# A nanobody against a DUF4177 domain-containing protein

The starting design was a nanobody that met its target, a DUF4177 domain-containing protein from Bacteroidota, with all three CDR loops and part of its framework. All structures and binding outcomes here were computed, not measured.

Target sequence: MKKVIILAIALLVSFHSFSQTDTTKIEQYCEVIATPRLLSNKVTLEVNYGEEKSYWRDTRLKNDDGKLKKFNTIIDALNYMGKQGWAFVNAYPVKIGDIQIYHYGFRKLFSRSEVSDN

Starting nanobody: QVQLVETGGGLVQAGGSLRLSCVASGGTSSIYRMGWFRQAPGKERDFVAGIRIEIGLTYYQDSVKGRFTISRDNAKNTVYLQMNSLKPEDTAVYYCKAQPKDGDGGPGKDDVWGRGTLVTVSS

Backbone model:
């Protein structure tokens, strides 16, 4: 009888410990620009997370080794964003001279702990 | 490898105008963006304006918005900085910078600087 009670308390403590994880979600947004100019060229992304201004910061998406991340198609690039947990929101064109460039809006849910290290 | 040469600096009265040119040579089809930076005496080199070479997107430091205009002529491999309503605080050596399309070595590693051109704005 005492051993069953100890086991039940340990099980409750385990559930309590699991429930103490911060589950508050904070919605974050980013804007993505893909380069549309050359059909034969791979696609690269520029990602703006709404950080403070850095006029010369290179916002192009890079691999872990610091090299540009390249995609075979725009859809491949959007699917990559999805694999990173970003949900597509919208796309809108921006005209610069004779060139039309699409901007892609994404959102993602973060835990409070993921964004507290600012 | 890309080389940059700035011209158009000089002495001008406050309220006046100057146009700087930056001519790029050697591999110019591989340039992602170009920009202007300036260094006042005793200060660090500061960003002024930038332009994306292929798409023409421009951006400016807040202190020069509305007074300075960056533009490009891709046929001449040249970037311009039109500086209007000049102030004594705009006095500096102005440097052109180019960033290559393929940044293989990390942030800023492959960027190229010009030699600079002096701009003096008298009060």
């Amino acid at each position: 009888m005492k051993k069953v009670i100890i086991l039940a308390i340990a099980l409750l403590v385990s559930f309590h410990s699991f429930s103490q994880t911060d589950t508050t979600k904070i919605e974050q947004y980013c804007e993505v620009i893909a380069t549309p100019r050359l059909l034969s060229n791979k696609v690269t992304l520029e990602v703006n997370y709404g950080e403070e201004k850095s006029y010369w910061r290179d916002t192009r998406l890079k691999n872990d080794d610091g090299k540009l991340k390249k995609f075979n198609t725009i859809i491949d690039a959007l699917n990559y964003m999805g694999k990173q947990g970003w949900a597509f929101v919208n796309a809108y064109p921006v005209k610069i001279g004779d060139i039309q460039i699409y901007h892609y809006g994404f959102r993602k849910l973060f835990s409070r702990s993921e964004v507290s290290d600012n | 490898q890309v080389q940059l040469v700035e011209t158009g600096g000089g002495l001008v009265q406050a309220g006046g105008s100057l146009r700087l040119s930056c001519v790029a040579s050697g591999g110019t089809s591989s340039i992602y963006r170009m920009g202007w930076f300036r260094q006042a005496p005793g200060k660090e080199r500061d960003f002024v304006a930038g332009i994306r070479i292929e798409i023409g997107l421009t951006y400016y430091q807040d202190s020069v918005k509305g007074r300075f205009t960056i533009s490009r002529d891709n046929a001449k491999n040249t970037v311009y900085l039109q500086m209007n309503s000049l102030k004594p605080e705009d006095t500096a050596v102005y440097y052109c910078k180019a960033q290559p399309k393929d940044g293989d070595g990390g942030p800023g590693k492959d960027d190229v600087w010009g030699r600079g051109t002096l701009v003096t704005v008298s009060s």

Numbering runs sequentially along each chain, without an antibody scheme. A target loop presented Tyr55 and Trp56 to binder residues including Arg33, Phe37, Phe47 and Tyr59. CDR2 rested against the target's strand residues Ile96 and Ile101, while all three CDRs shared in contacts with its charged Glu46, Asp58, Arg60 and Lys70.

## CDR2

The first mutant put tyrosine in place of Glu54, which only grazed the target's Ile99. Computed binding went down. No reliable pose emerged, so contacts could not show whether the added bulk or the lost charge mattered.

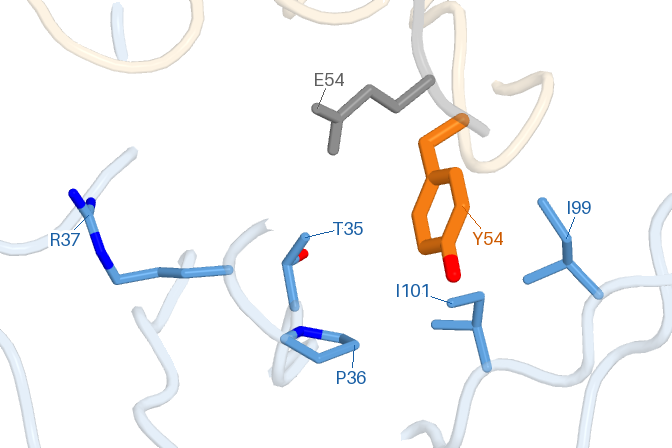
Tyrosine (orange) in place of Glu54 (gray), with target residues including Arg37, Ile99 and Ile101 in blue. These views use one predicted model apiece and draw its polar contacts as dashes; the text follows the consensus of the predictions, so the two can differ.

Next came glutamate in place of Tyr59, whose ring lay against the target's Tyr55. Computed binding went up, and this mutant became the running best. Glu59 kept that contact and added a hydrogen bond to the backbone of target Trp56, suggesting that a flexible acceptor suited the edge of this loop.

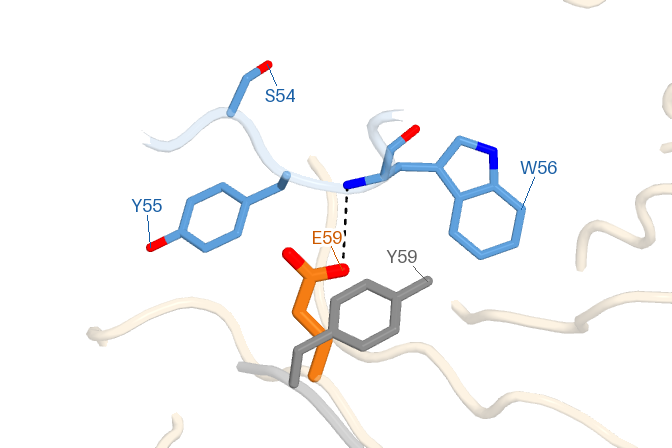
Glutamate in place of Tyr59, beside target Ser54, Tyr55 and Trp56.

## CDR3 and CDR1 around the target's Trp56 and Arg60

With Glu59 carried forward, glutamine went in place of Pro100, a CDR3 residue that brushed the target's Arg60. Computed binding fell steeply, and the pose became uncertain. So light a contact hardly explained the loss; proline's constrained backbone may have held CDR3 in shape.

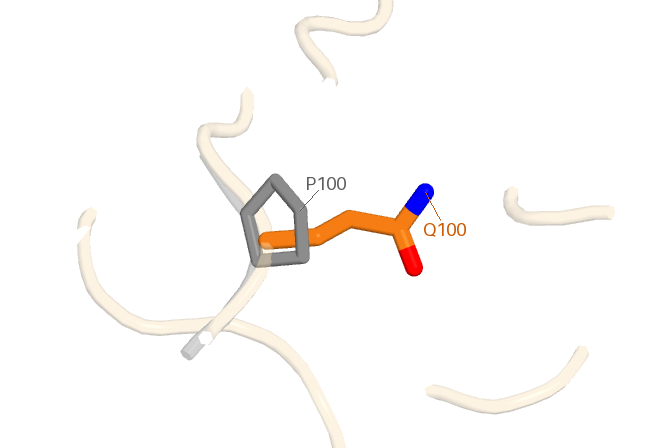
Glutamine in place of Pro100, laid onto the earlier design's pose, with no target residue near enough to draw.

In CDR1, glycine was tried in place of Arg33, which lay against target Trp56 and hydrogen-bonded to the backbone there and at Arg57. The result was a large drop in computed binding, with no dependable pose. Glycine has no side chain, so it presumably surrendered both the packing and the hydrogen bonds.

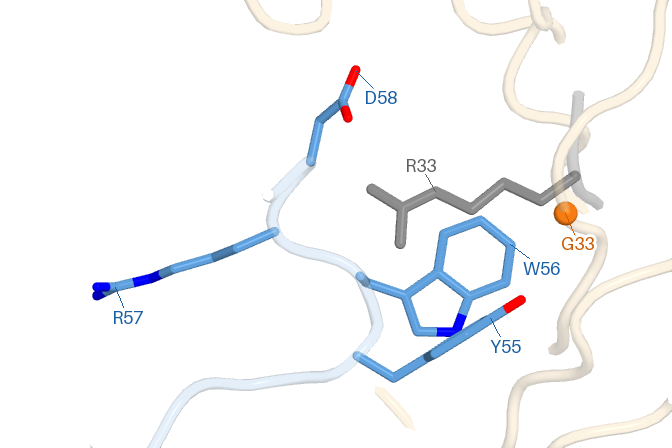
Glycine in place of Arg33, with target Tyr55 through Asp58.

Another mutant had leucine in place of Tyr32, which hydrogen-bonded to the target's Glu46 and leaned on its Arg60. Computed binding went far down. The binder could not be placed reliably, perhaps because leucine offered nothing polar to these charged neighbours.

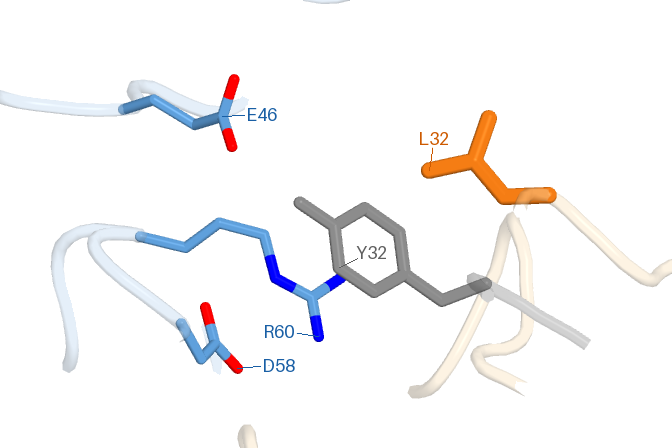
Leucine in place of Tyr32, with target Glu46, Asp58 and Arg60.

Valine in place of Tyr32 altered the same contacts with target Glu46 and Arg60. Again computed binding dropped sharply and the pose was unresolved. Shorter than leucine and also nonpolar, valine probably shared its mismatch with the site.

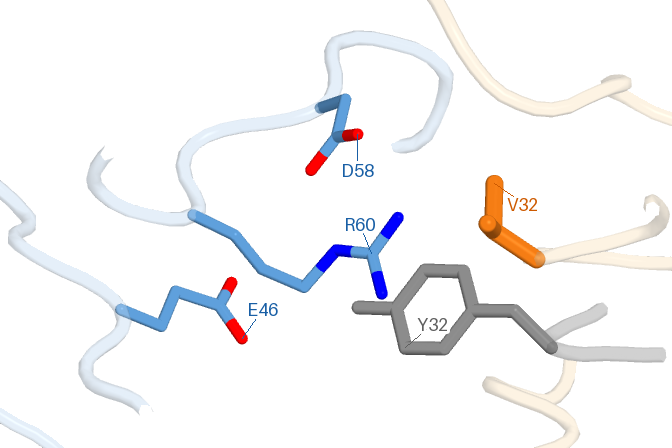
Valine in place of Tyr32, near target Glu46, Asp58 and Arg60.

## Near the target's Arg37 and Lys70

Tyrosine was then put in place of Asp102, which in the running best formed salt bridges with the target's Arg37 and Lys70. Computed binding went down. Tyr102 rested against Arg37, the binder's Asp104 took up the bridge to Lys70, and its Pro100 gained a backbone hydrogen bond to target Arg60. These gains apparently did not repay the loss of an acid between two positive charges.

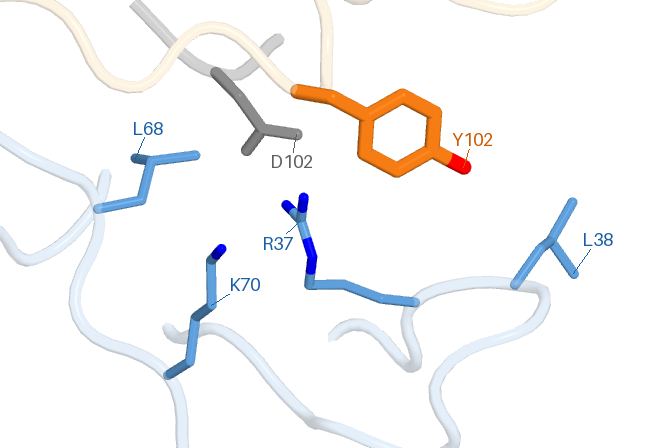
Tyrosine in place of Asp102, with target Arg37, Leu38, Leu68 and Lys70.

A double mutant combined leucine in place of Tyr32, the partner of target Glu46 and Arg60, with glutamate in place of Asp102, the partner of target Arg37 and Lys70. Computed binding fell heavily, leaving no trustworthy pose. Leu32 had caused a large fall alone, so the effect of the longer acid remained unknown.

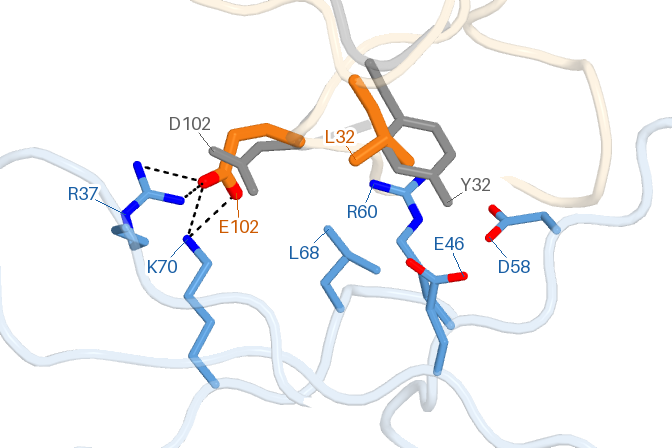
Leucine in place of Tyr32 and glutamate in place of Asp102, with target Arg37, Glu46, Arg60 and Lys70.

Back in CDR2, leucine went in place of Glu54, then in faint contact with the target's Leu38 and Ile99. This lowered computed binding. Leu54 merely skimmed target Thr35 and Ile99. Like tyrosine earlier, it removed a negative charge near target Arg37, a plausible common cause.

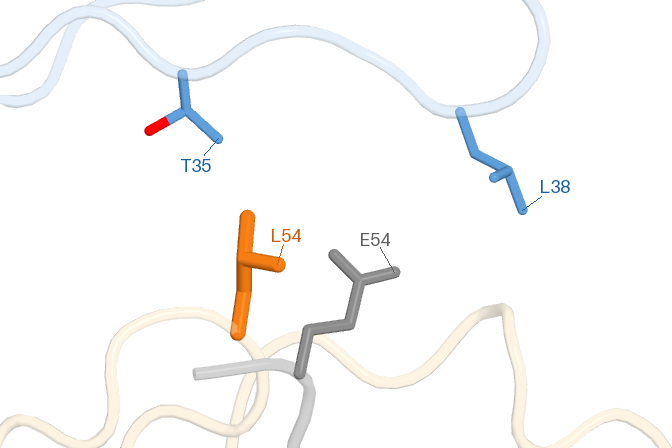
Leucine in place of Glu54, beside target Thr35 and Leu38.

## The target's loops and isoleucine patch

Leucine in place of Arg33, which held the backbone of target Trp56 and Arg57, came together with glycine in place of Asp104, which scarcely reached target Lys67. Computed binding went down a long way. No clear pose remained; leucine's inability to donate side-chain hydrogen bonds was a likely cause, though this mutant alone could not separate the edits.

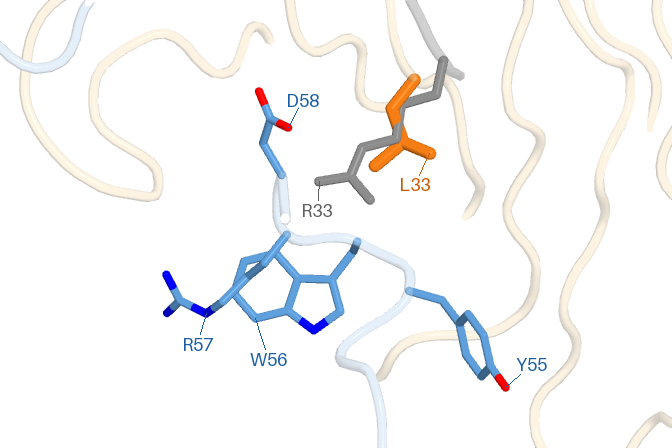
Leucine in place of Arg33, with target Tyr55 through Asp58.

Glycine in place of Asp104, at the fringe of target Lys67, was then tried alone. Computed binding stayed about level, and the edit was not kept. Gly104 made no lasting target contact. The aspartate seemed dispensable, which pointed to Leu33 as the source of the preceding loss.

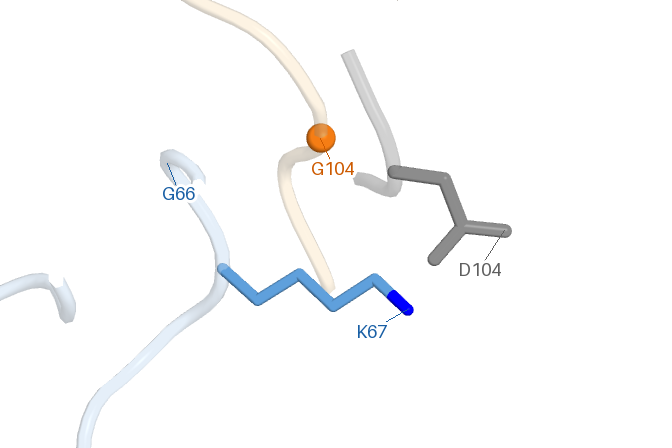
Glycine in place of Asp104, near target Gly66 and Lys67.

The next pair was tyrosine in place of Ile55, which nestled against the target's Ile99 and Ile101, and phenylalanine in place of Gly103, which had no persistent contact. Computed binding plunged, and the pose was uncertain. Tyrosine may have crowded the isoleucines, or phenylalanine may have distorted CDR3; neither was tested alone.

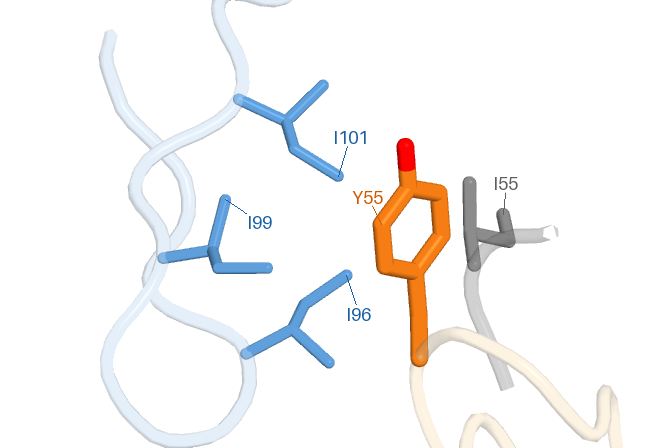
Tyrosine in place of Ile55, with target Ile96, Ile99 and Ile101.

## The target's arginines and aromatic loop

Glutamine went in place of Lys101, whose backbone hydrogen-bonded to the target's Arg60. Computed binding rose, and Gln101 joined Glu59 in the running best. It kept the backbone bond and settled against target Arg37, which also gained a hydrogen bond from the binder's Ser30 and a salt bridge from its Glu54. Removing a positive charge probably made it easier for that arginine to approach.

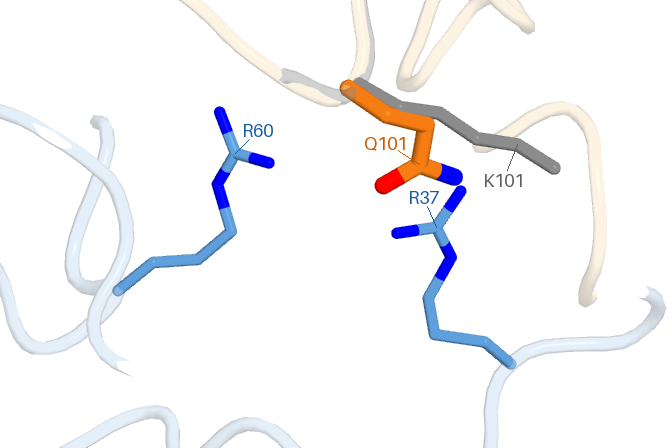
Glutamine in place of Lys101, with target Arg37 and Arg60.

On this background, serine was put in place of Arg33, still lying on target Trp56 and bonded to the Trp56 and Arg57 backbone. A steep decline in computed binding followed, without a reliable pose. Polarity alone seemed insufficient, since serine lacks arginine's reach, charge and broad packing surface.

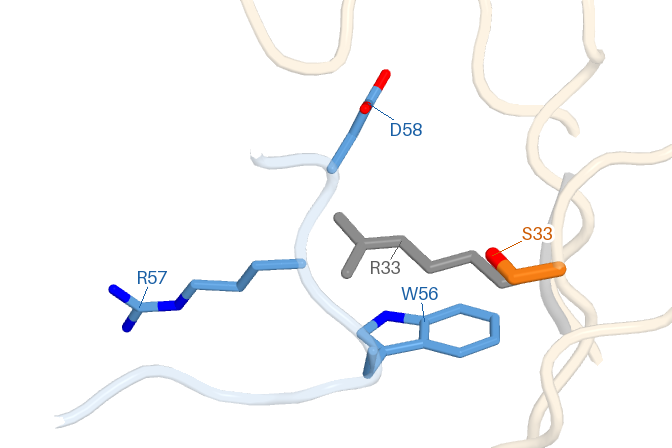
Serine in place of Arg33, beside target Trp56, Arg57 and Asp58.

Glutamate in place of Tyr32, which by then only rested on target Arg60, was paired with glutamine in place of Leu57, which touched target Ile96. Computed binding went up, and both edits entered the running best.

Glu32 stayed against target Arg60 and formed salt bridges with it and Arg37, while Gln57 kept the Ile96 contact. Arg60 also gained packing from the binder's Gln99 and a backbone hydrogen bond from Pro100, although it now sat near the like-charged binder Arg52. The binder's Ser30 and Gln101 lost their contacts with target Arg37, and Glu54 its packing against target Leu38. The new salt bridges offered a plausible explanation, but neither edit was isolated.

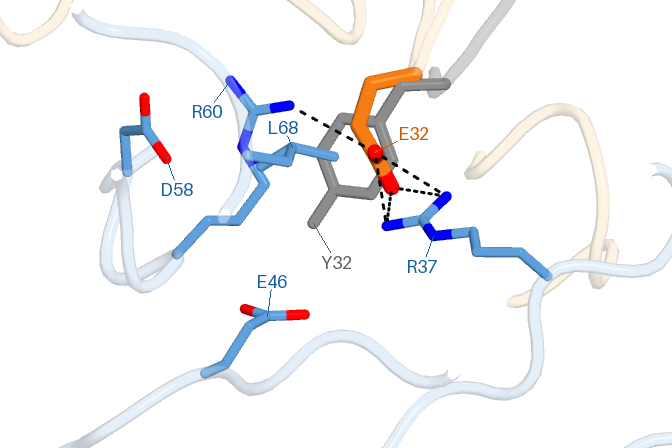
Glutamate in place of Tyr32, with target Arg37, Glu46, Asp58 and Arg60.

Asparagine in place of Arg33, the partner of target Trp56 and Arg57, was combined with arginine in place of Glu59, which lay against target Tyr55. Computed binding went down sharply, and no pose could be trusted. The loss matched the other Arg33 replacements, though the charge reversal at position 59 may have contributed.

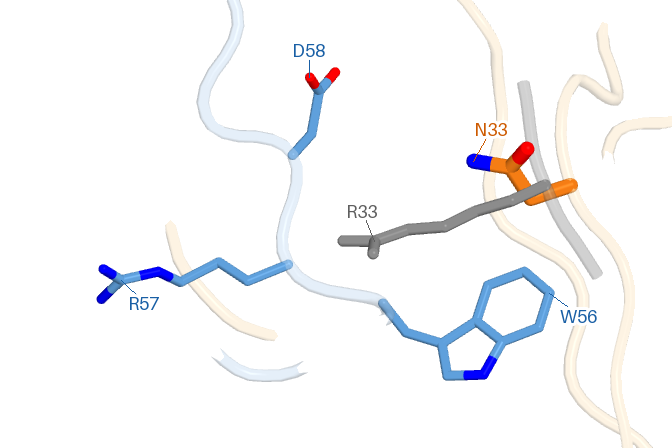
Asparagine in place of Arg33, near target Trp56, Arg57 and Asp58.

## The whole interface

The best design overall carried Glu32, Gln57, Glu59 and Gln101. Its computed binding was far above the starting design's, and its interface was predicted with confidence.

Final nanobody: QVQLVETGGGLVQAGGSLRLSCVASGGTSSIERMGWFRQAPGKERDFVAGIRIEIGQTEYQDSVKGRFTISRDNAKNTVYLQMNSLKPEDTAVYYCKAQPQDGDGGPGKDDVWGRGTLVTVSS

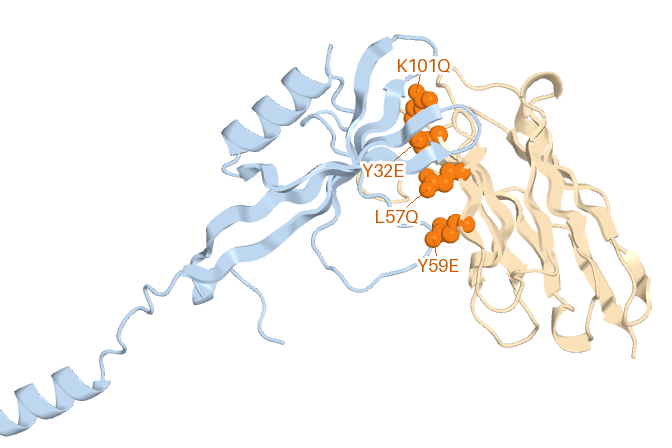
The final complex, with the target pale blue, the binder pale orange and side chains changed from the start as orange spheres.

The predictions favored a binder that enclosed the target's Tyr55 and Trp56, using Phe37, Phe47 and Lys97 for packing and Asp62 and Asp111 for hydrogen bonds. Arginine at binder position 33 appeared central, as every mutant lacking it lost much computed binding. Glutamate was preferred to tyrosine at 59, although its extra hydrogen bond did not persist.

Around the target's Arg37 and Arg60, the predictions favored acids at binder positions 32 and 54 and neutral glutamine at 101. Aspartate stayed at 102, ending against target Lys67 and the Leu68 backbone. The isoleucine patch accommodated the binder's Ile55 and Gln57. The changes to avoid, by these predictions, were shortening Arg33, giving up Pro100, placing a purely hydrophobic side chain at 32, and trading the acids at 54 or 102 for bulky uncharged residues.